Engineer: What is the target, and where does the binder sit?

Analyst: It is a bacterial nucleoside 2-deoxyribosyltransferase, an enzyme that transfers deoxyribose between nucleobases. The site is mostly helical, bordered by strands and a loop, and mixes aromatic and acidic side chains. All structures and outcomes here are computed, and none is measured.

Engineer: The target sequence is: MKLYFAGPLFTTPERDWNAEVTAALRAAGHEVFLPQEQEPGQDGAGIFATDVGGIDWADGLVAIVDGADPDAGTCWEVGYTFGLKKWIVLVRTDMRALAGLAGDYNPMLSEAATIRIDVPAASTVQVIAMILGGLARIEAGSA

The starting binder, a nanobody numbered sequentially along its chain, is: DVQLQASGGGSVQAGGSLRLSCVASQNLSNFVDMGWYRQVPGSQRERVALIGIRYPSYAGSVEGRFTISRDNAKNSIYLQMNNLKPEDSAVYYCRALGTSTYWGQGTQVTVSS

Predicted starting complex, target first:
Amino acid sequence: MKLYFAGPLFTTPERDWNAEVTAALRAAGHEVFLPQEQEPGQDGAGIFATDVGGIDWADGLVAIVDGADPDAGTCWEVGYTFGLKKWIVLVRTDMRALAGLAGDYNPMLSEAATIRIDVPAASTVQVIAMILGGLARIEAGSA
Amino acid sequence: DVQLQASGGGSVQAGGSLRLSCVASQNLSNFVDMGWYRQVPGSQRERVALIGIRYPSYAGSVEGRFTISRDNAKNSIYLQMNNLKPEDSAVYYCRALGTSTYWGQGTQVTVSS
Repeated sequence: MKLYFAGPLFTTPERDWNAEVTAALRAAGHEVFLPQEQEPGQDGAGIFATDVGGIDWADGLVAIVDGADPDAGTCWEVGYTFGLKKWIVLVRTDMRALAGLAGDYNPMLSEAATIRIDVPAASTVQVIAMILGGLARIEAGSA
Repeated sequence: DVQLQASGGGSVQAGGSLRLSCVASQNLSNFVDMGWYRQVPGSQRERVALIGIRYPSYAGSVEGRFTISRDNAKNSIYLQMNNLKPEDSAVYYCRALGTSTYWGQGTQVTVSS
């Protein structure tokens, strides 16, 4: 399937992790629009047009919603994808959810999701496997 | 592989109009976006206009004067350039973003004062 990868890309660990997950999804045969590959050298209007074009091109969206407040750009992209009536795989790995230290799941995100992968402190390998499993369920029409 | 064929360049007087065309070898739905970049000798290519499925964007220097459009049936995009100025003189390149970035051959636009 064609997918848009939505998530924070502000730090080196975020960009490295996003690239690792994307590589695994591509190896499984998915086409992935990864914003951090396309944004360098563009101004704000160019970034916006290209990323909106990526969501319009995709069949659906995989969103990383880690953090005390999920990234605002990611939240906007979830809302836009929902308005297009496309599938959304929502992913939370934030270990603070285990201790009740993360805030409540934002219902504008959780209720927009086709599939919710809420796996506090899961390894990257486990997260990849769960995303691939979720995409397979969507392709089969069982989600 | 993707081929992009650009056309419609030429010479005009300041205040004149030109229309650029770019024909893709594939269905336009295969691309994230398409658009036009321009380059003067000794400078980098700069974005002029982009268009996705429905959302166009423009460089500030051309906004209000240039209009990008797409025709899916003809696998084509167009750039209508109105009220042309000498500073619009450049080689114009068609660009498509898909699995990688694809470029067409440049077409020269020359605006004389």

How do they meet?

Analyst: In the binder's CDR1, V32 rests on target F33, G53, G54 and W57, and D33 hydrogen-bonds to target T50. Framework R47 forms a salt bridge with target D43. In CDR2, I53 and Y55 lie against target D56 and V52 respectively, while R54 pairs with target D56 and hydrogen-bonds to Y80. CDR3's L97 leans on target Q38. Each mutant is compared with the parent, the best design so far.

Engineer: How does predicted binding shift, if at all, with binder mutation I53A?

Analyst: It doesn't appreciably shift, so the parent stays. Alanine gives up this CDR2 residue's contact with target D56, suggesting that a hydrocarbon beside that acid contributes little.

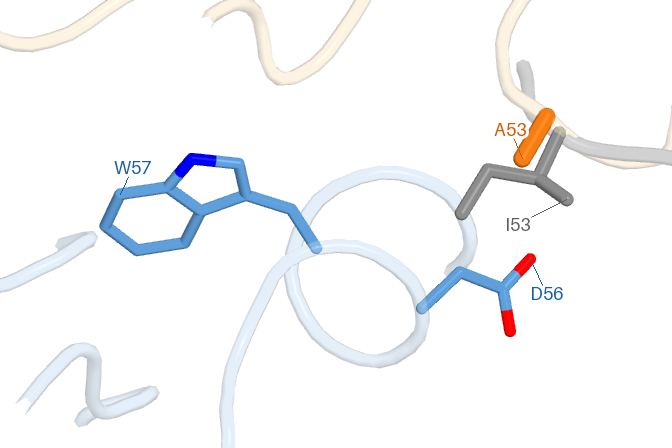
I53A near target D56 and W57, with the old side chain gray, the new one orange and target residues blue. These views use one predicted model apiece and draw its polar contacts as dashes; the text follows the consensus of the predictions, so the two can differ.

Engineer: If we introduce S29D in CDR1, should we expect improvement?

Analyst: Yes, improvement is expected, and this becomes the parent. Serine only grazes target W57, while aspartate also brushes K2. Attraction to that lysine may help, though no salt bridge appears.

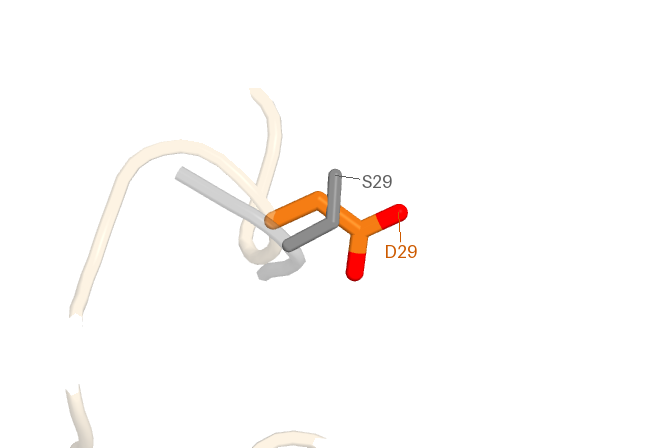
S29D, with no target residue close enough to draw.

Engineer: Do R54W and L97W together give better predicted affinity?

Analyst: No, far poorer, with no reliable placement on the target. Binder R54 loses the charge that pairs with target D56, and a bulky ring replaces L97, which skims target F33 and T50 in the parent. Either could be responsible, and neither is kept.

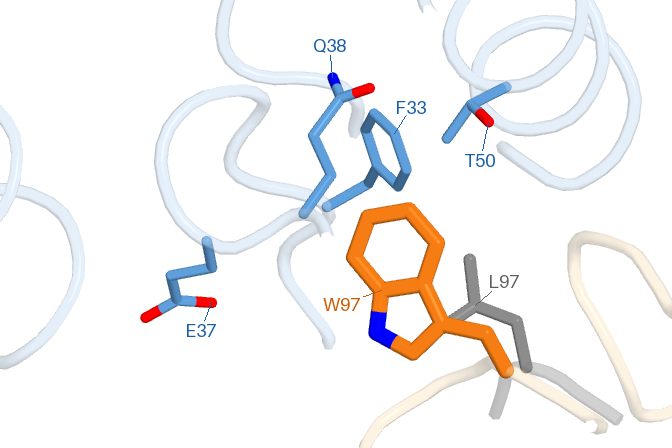
L97W with target F33, E37, Q38 and T50.

Engineer: Suppose I say R95N, in CDR3, would impair recognition. True?

Analyst: True, predicted recognition is severely impaired, and the parent stands. Arginine forms a salt bridge with target E39. Asparagine is shorter and neutral, which probably explains why the mutant finds no dependable pose.

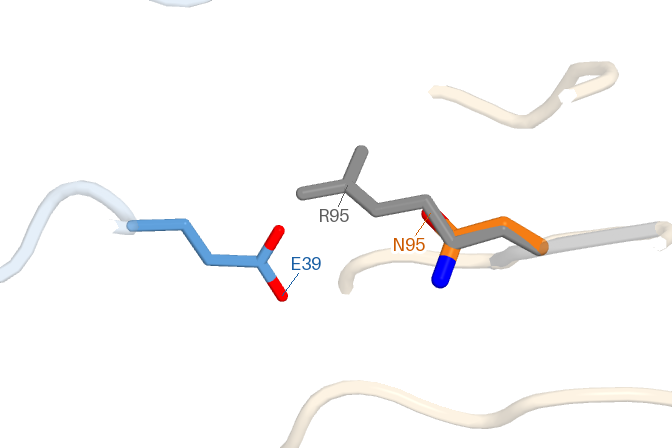
R95N laid onto the earlier design's pose, with target E39.

Engineer: Is the N30R mutant expected to keep, gain or lose binding?

Analyst: It is likely to gain, and we carry it forward. In CDR1, asparagine hardly reaches target W57. Arginine adds a backbone hydrogen bond to that residue and a salt bridge with target E31, so its length and charge seem to suit this edge.

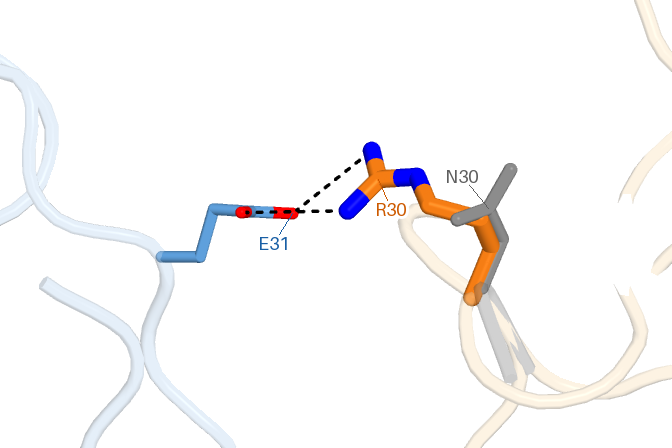
N30R with target E31.

Engineer: Which way does predicted binding move with D29L and Y55F?

Analyst: Sharply downward, with no trustworthy pose, so both are dropped. Binder position 29 loses its charge near target K2, and Y55, which lies against target V52, loses its hydroxyl. The contacts don't reveal which matters.

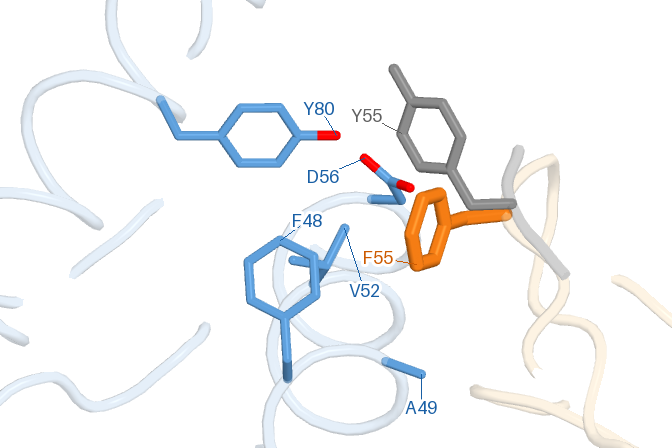
Y55F with target F48, A49, V52, D56 and Y80.

Engineer: Should we expect D33V with L97H to improve the binder?

Analyst: Yes, improvement is expected, making this the parent. Valine settles against target T50, which D33 only grazes in the outgoing parent. Histidine trades leucine's packing on target Q38 for light contact with F33, E37, Q38 and T50. Binder Y37 gains packing and a hydrogen bond with target E39, and R95 regains its bridge there. Removing an acid from this acidic interface may help, but the mutations share the credit.

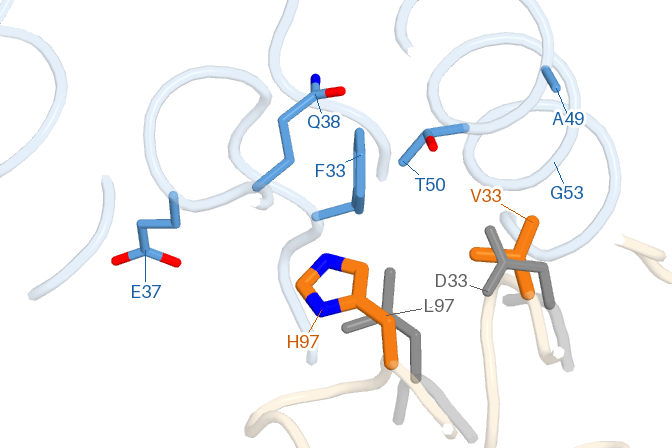
L97H and D33V with target F33, E37, Q38, A49, T50 and G53.

Engineer: Does V32Y with L50I give better modelled affinity than the parent has?

Analyst: Yes, better, and both are retained. Tyrosine keeps valine's contacts with target F33 and W57 and exchanges G53 and G54 for Q38, plausibly a good setting for an aromatic ring. In CDR2, I50 rests on target A49, which leucine only skims. Binder H97 gains a hydrogen bond to target Q38, although binder V33, Y37 and I53 lose packing on target T50, E39 and W57 respectively. Neither mutation's effect is isolated.

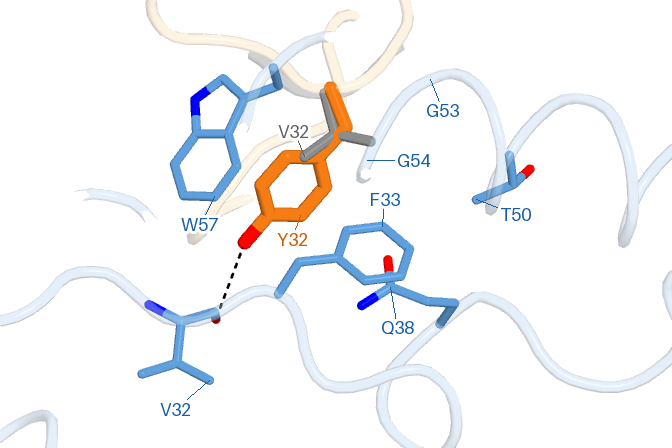
V32Y with target V32, F33, Q38, T50, G53, G54 and W57.

Engineer: Would Y32L with R95E impair recognition?

Analyst: Yes, it is predicted to suffer badly, with no credible pose, and the parent stays. Leucine removes the ring against target F33, Q38 and W57, while glutamate puts a negative charge where arginine pairs with target E39. Repulsion would fit the R95N result, but either mutation could contribute.

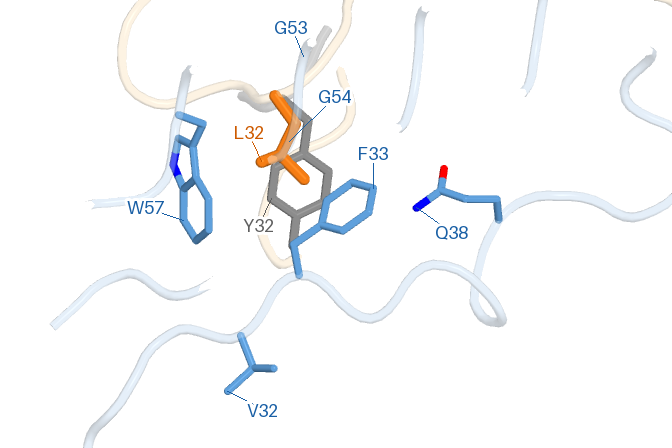
Y32L with target V32, F33, Q38, G53, G54 and W57.

Engineer: Is V33L with R54L likely to keep, gain or lose binding?

Analyst: It is likely to lose heavily, and is set aside without a reliable pose. Binder V33 sits lightly by target A49, T50 and G53, where leucine might crowd. Leucine at binder position 54 cannot form the salt bridge with target D56. The two effects are inseparable here.

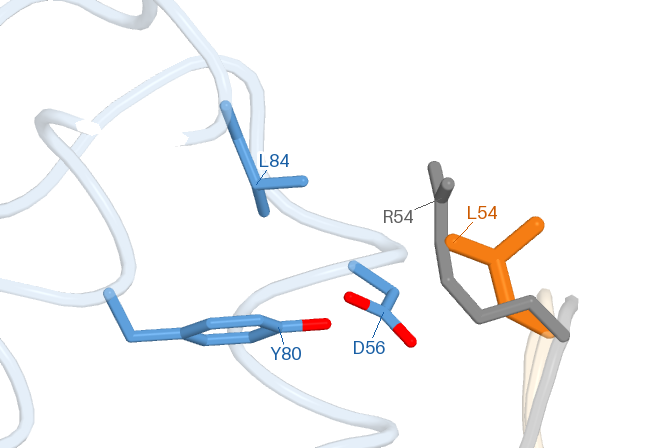
R54L with target D56, Y80 and L84.

Engineer: How does computed binding shift with Y32I and R54K?

Analyst: Steeply downward, with the placement uncertain, so the parent remains. Isoleucine replaces the ring on target F33, Q38 and W57. Lysine keeps the charge facing target D56 but lacks arginine's broad hydrogen-bonding group. Charge there is not enough for this mutant, though Y32I might be the cause.

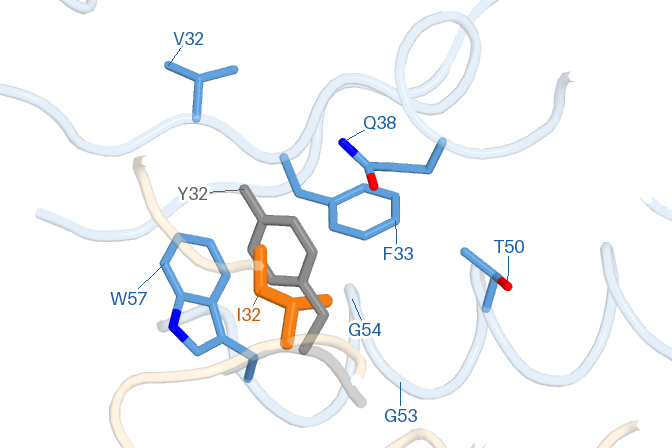
Y32I with target V32, F33, Q38, T50, G53, G54 and W57.

Engineer: If we introduce H97T, should we expect improvement?

Analyst: No, expect a large decline, so histidine stays. Threonine only brushes target Q38, apparently too short to keep the hydrogen bond. Binder Y32 bonds to Q38 instead and contacts target G54, binder I50 moves from target A49 to G46, and binder R54 loses packing on target D56. The rearrangement doesn't compensate.

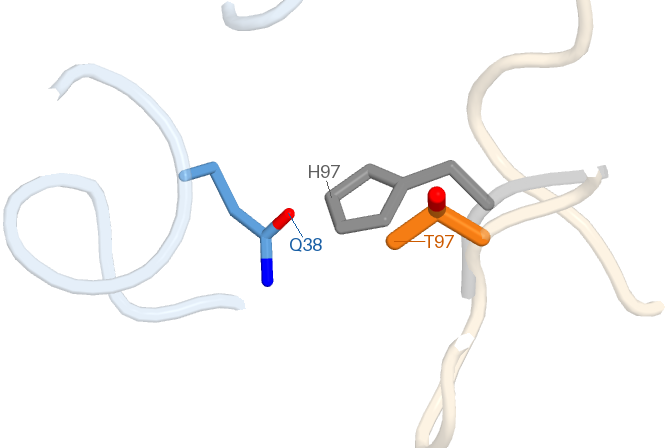
H97T with target Q38.

Engineer: Does F31V in CDR1 give better predicted affinity?

Analyst: No, much poorer, with no convincing pose, and it is discarded. Phenylalanine hardly touches target W57, so contacts don't explain this. It may support the loop that presents binder Y32.

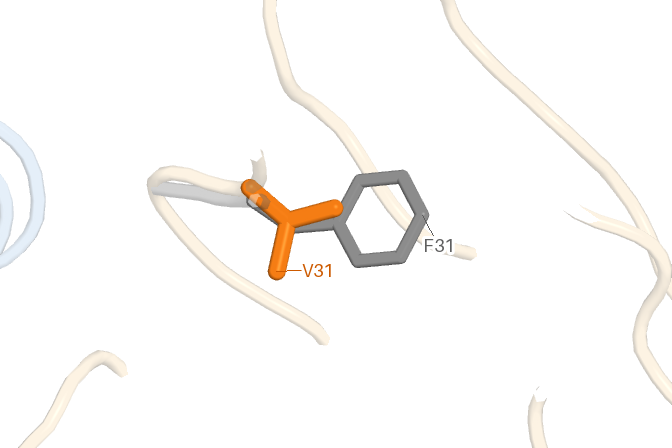
F31V, with no target residue close enough to draw.

Engineer: H97V would impair recognition: true or not?

Analyst: True, predicted recognition falls greatly, and the parent holds. Valine cannot hydrogen-bond to target Q38 and makes no lasting contact. Binder Y32 again takes up target Q38 and G54, while binder R54 trades packing on target D56 for a hydrogen bond to Y80. As with threonine, a short branched residue seems unable to do histidine's job.

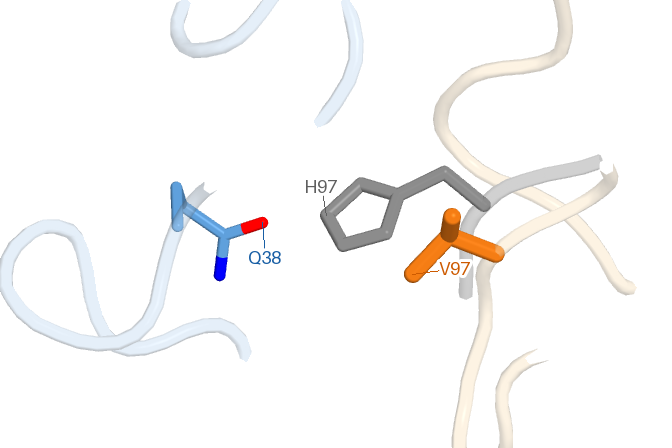
H97V with target Q38.

Engineer: Is S57D, in CDR2, expected to keep, gain or lose binding?

Analyst: It is likely to lose a great deal, so serine stays. Serine skims target A45 and A49, whereas aspartate presses on A49, which offers its charge no partner. Binder V33, I53 and G98 gain contacts with target G53, W57 and Q38 respectively. However, I53 leaves target D56 and binder R95 loses its bridge to target E39, which may be the greater cost.

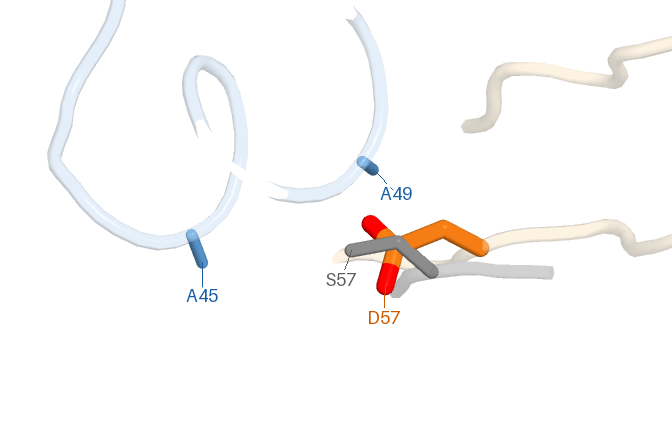
S57D with target A45 and A49.

Engineer: How does predicted binding shift with Y32V and H97I?

Analyst: Far downward, and neither is adopted. Valine returns to target F33, G53, G54 and W57, leaving Q38. Isoleucine lies against Q38 without histidine's hydrogen bond. Binder R30 recovers its bridge to target E31, and binder V33 and R54 gain contacts with target T50 and Y80, but the R95 bridge to target E39 goes. The lost polar links may outweigh the gains, though neither mutation can be singled out.

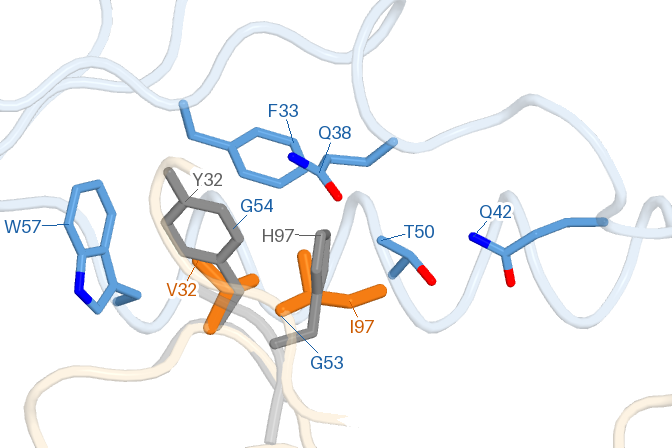
Y32V and H97I with target F33, Q38, Q42, T50, G53, G54 and W57.

Engineer: Should we expect Y32L by itself to improve the binder?

Analyst: No, expect a steep decline, with no dependable pose, so tyrosine stays. Leucine presumably fits target F33, Q38 and W57 less well than the flat ring. Since the smaller valine does dock there, shape probably matters beyond size. This mutation alone could also account for the earlier result with R95E.

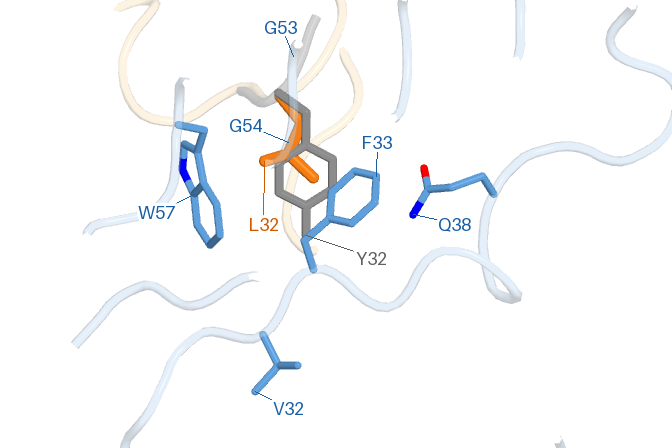
Y32L with target V32, F33, Q38, G53, G54 and W57.

Engineer: Do I53A and P56A together give better predicted affinity?

Analyst: Yes, better, and both are kept. Binder A53 only grazes target D56, position 56 makes no steady contact before or after, and binder Y32 loses its packing on target Q38. Contacts don't explain the gain. I53A alone is neutral in the starting design, so removing proline may let CDR2 settle, but P56A is never tested separately.

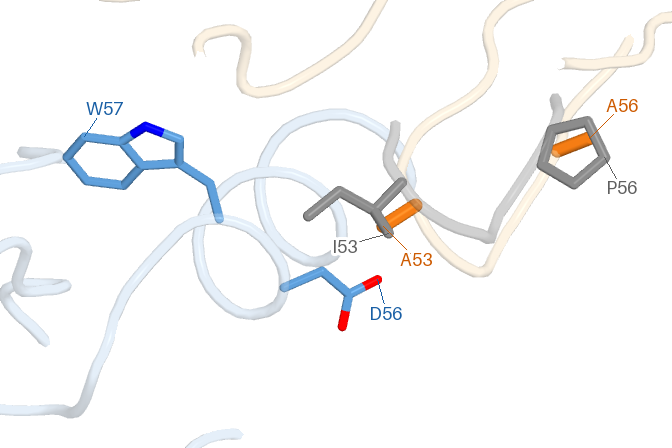
I53A and P56A with target D56 and W57.

Engineer: Which design is best overall?

Analyst: That last mutant, carrying S29D, N30R, V32Y, D33V, L50I, I53A, P56A and L97H. It is predicted to bind far better than the start, with a confidently modelled interface.

Its sequence is: DVQLQASGGGSVQAGGSLRLSCVASQNLDRFYVMGWYRQVPGSQRERVAIIGARYASYAGSVEGRFTISRDNAKNSIYLQMNNLKPEDSAVYYCRAHGTSTYWGQGTQVTVSS

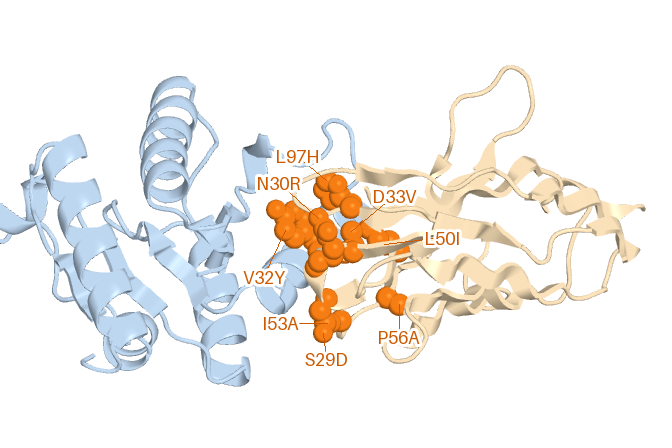
The final complex, with the target pale blue, the binder pale orange and side chains that differ from the start as orange spheres.

Engineer: What does this target want from a binder?

Analyst: The predictions favor positive charges facing its acids: binder R47 at target D43, R54 at D56 and R95 at E39. The evidence is clearest for R95, since R47 is never varied and R54, which also rests on target L84, changes only alongside other mutations. They also favor aromatic packing, with binder Y32 on target F33, G54 and W57 and binder Y55 on target F48 and A49, plus a residue at binder position 97 that can reach and hydrogen-bond to target Q38, as histidine does.

Around that core, they favor keeping binder D29, R30 and F31, although none makes a firm final contact. They argue against removing the charge at binder position 95, and against leucine at 32, valine at 31, aspartate at 57 and short branched side chains at 97.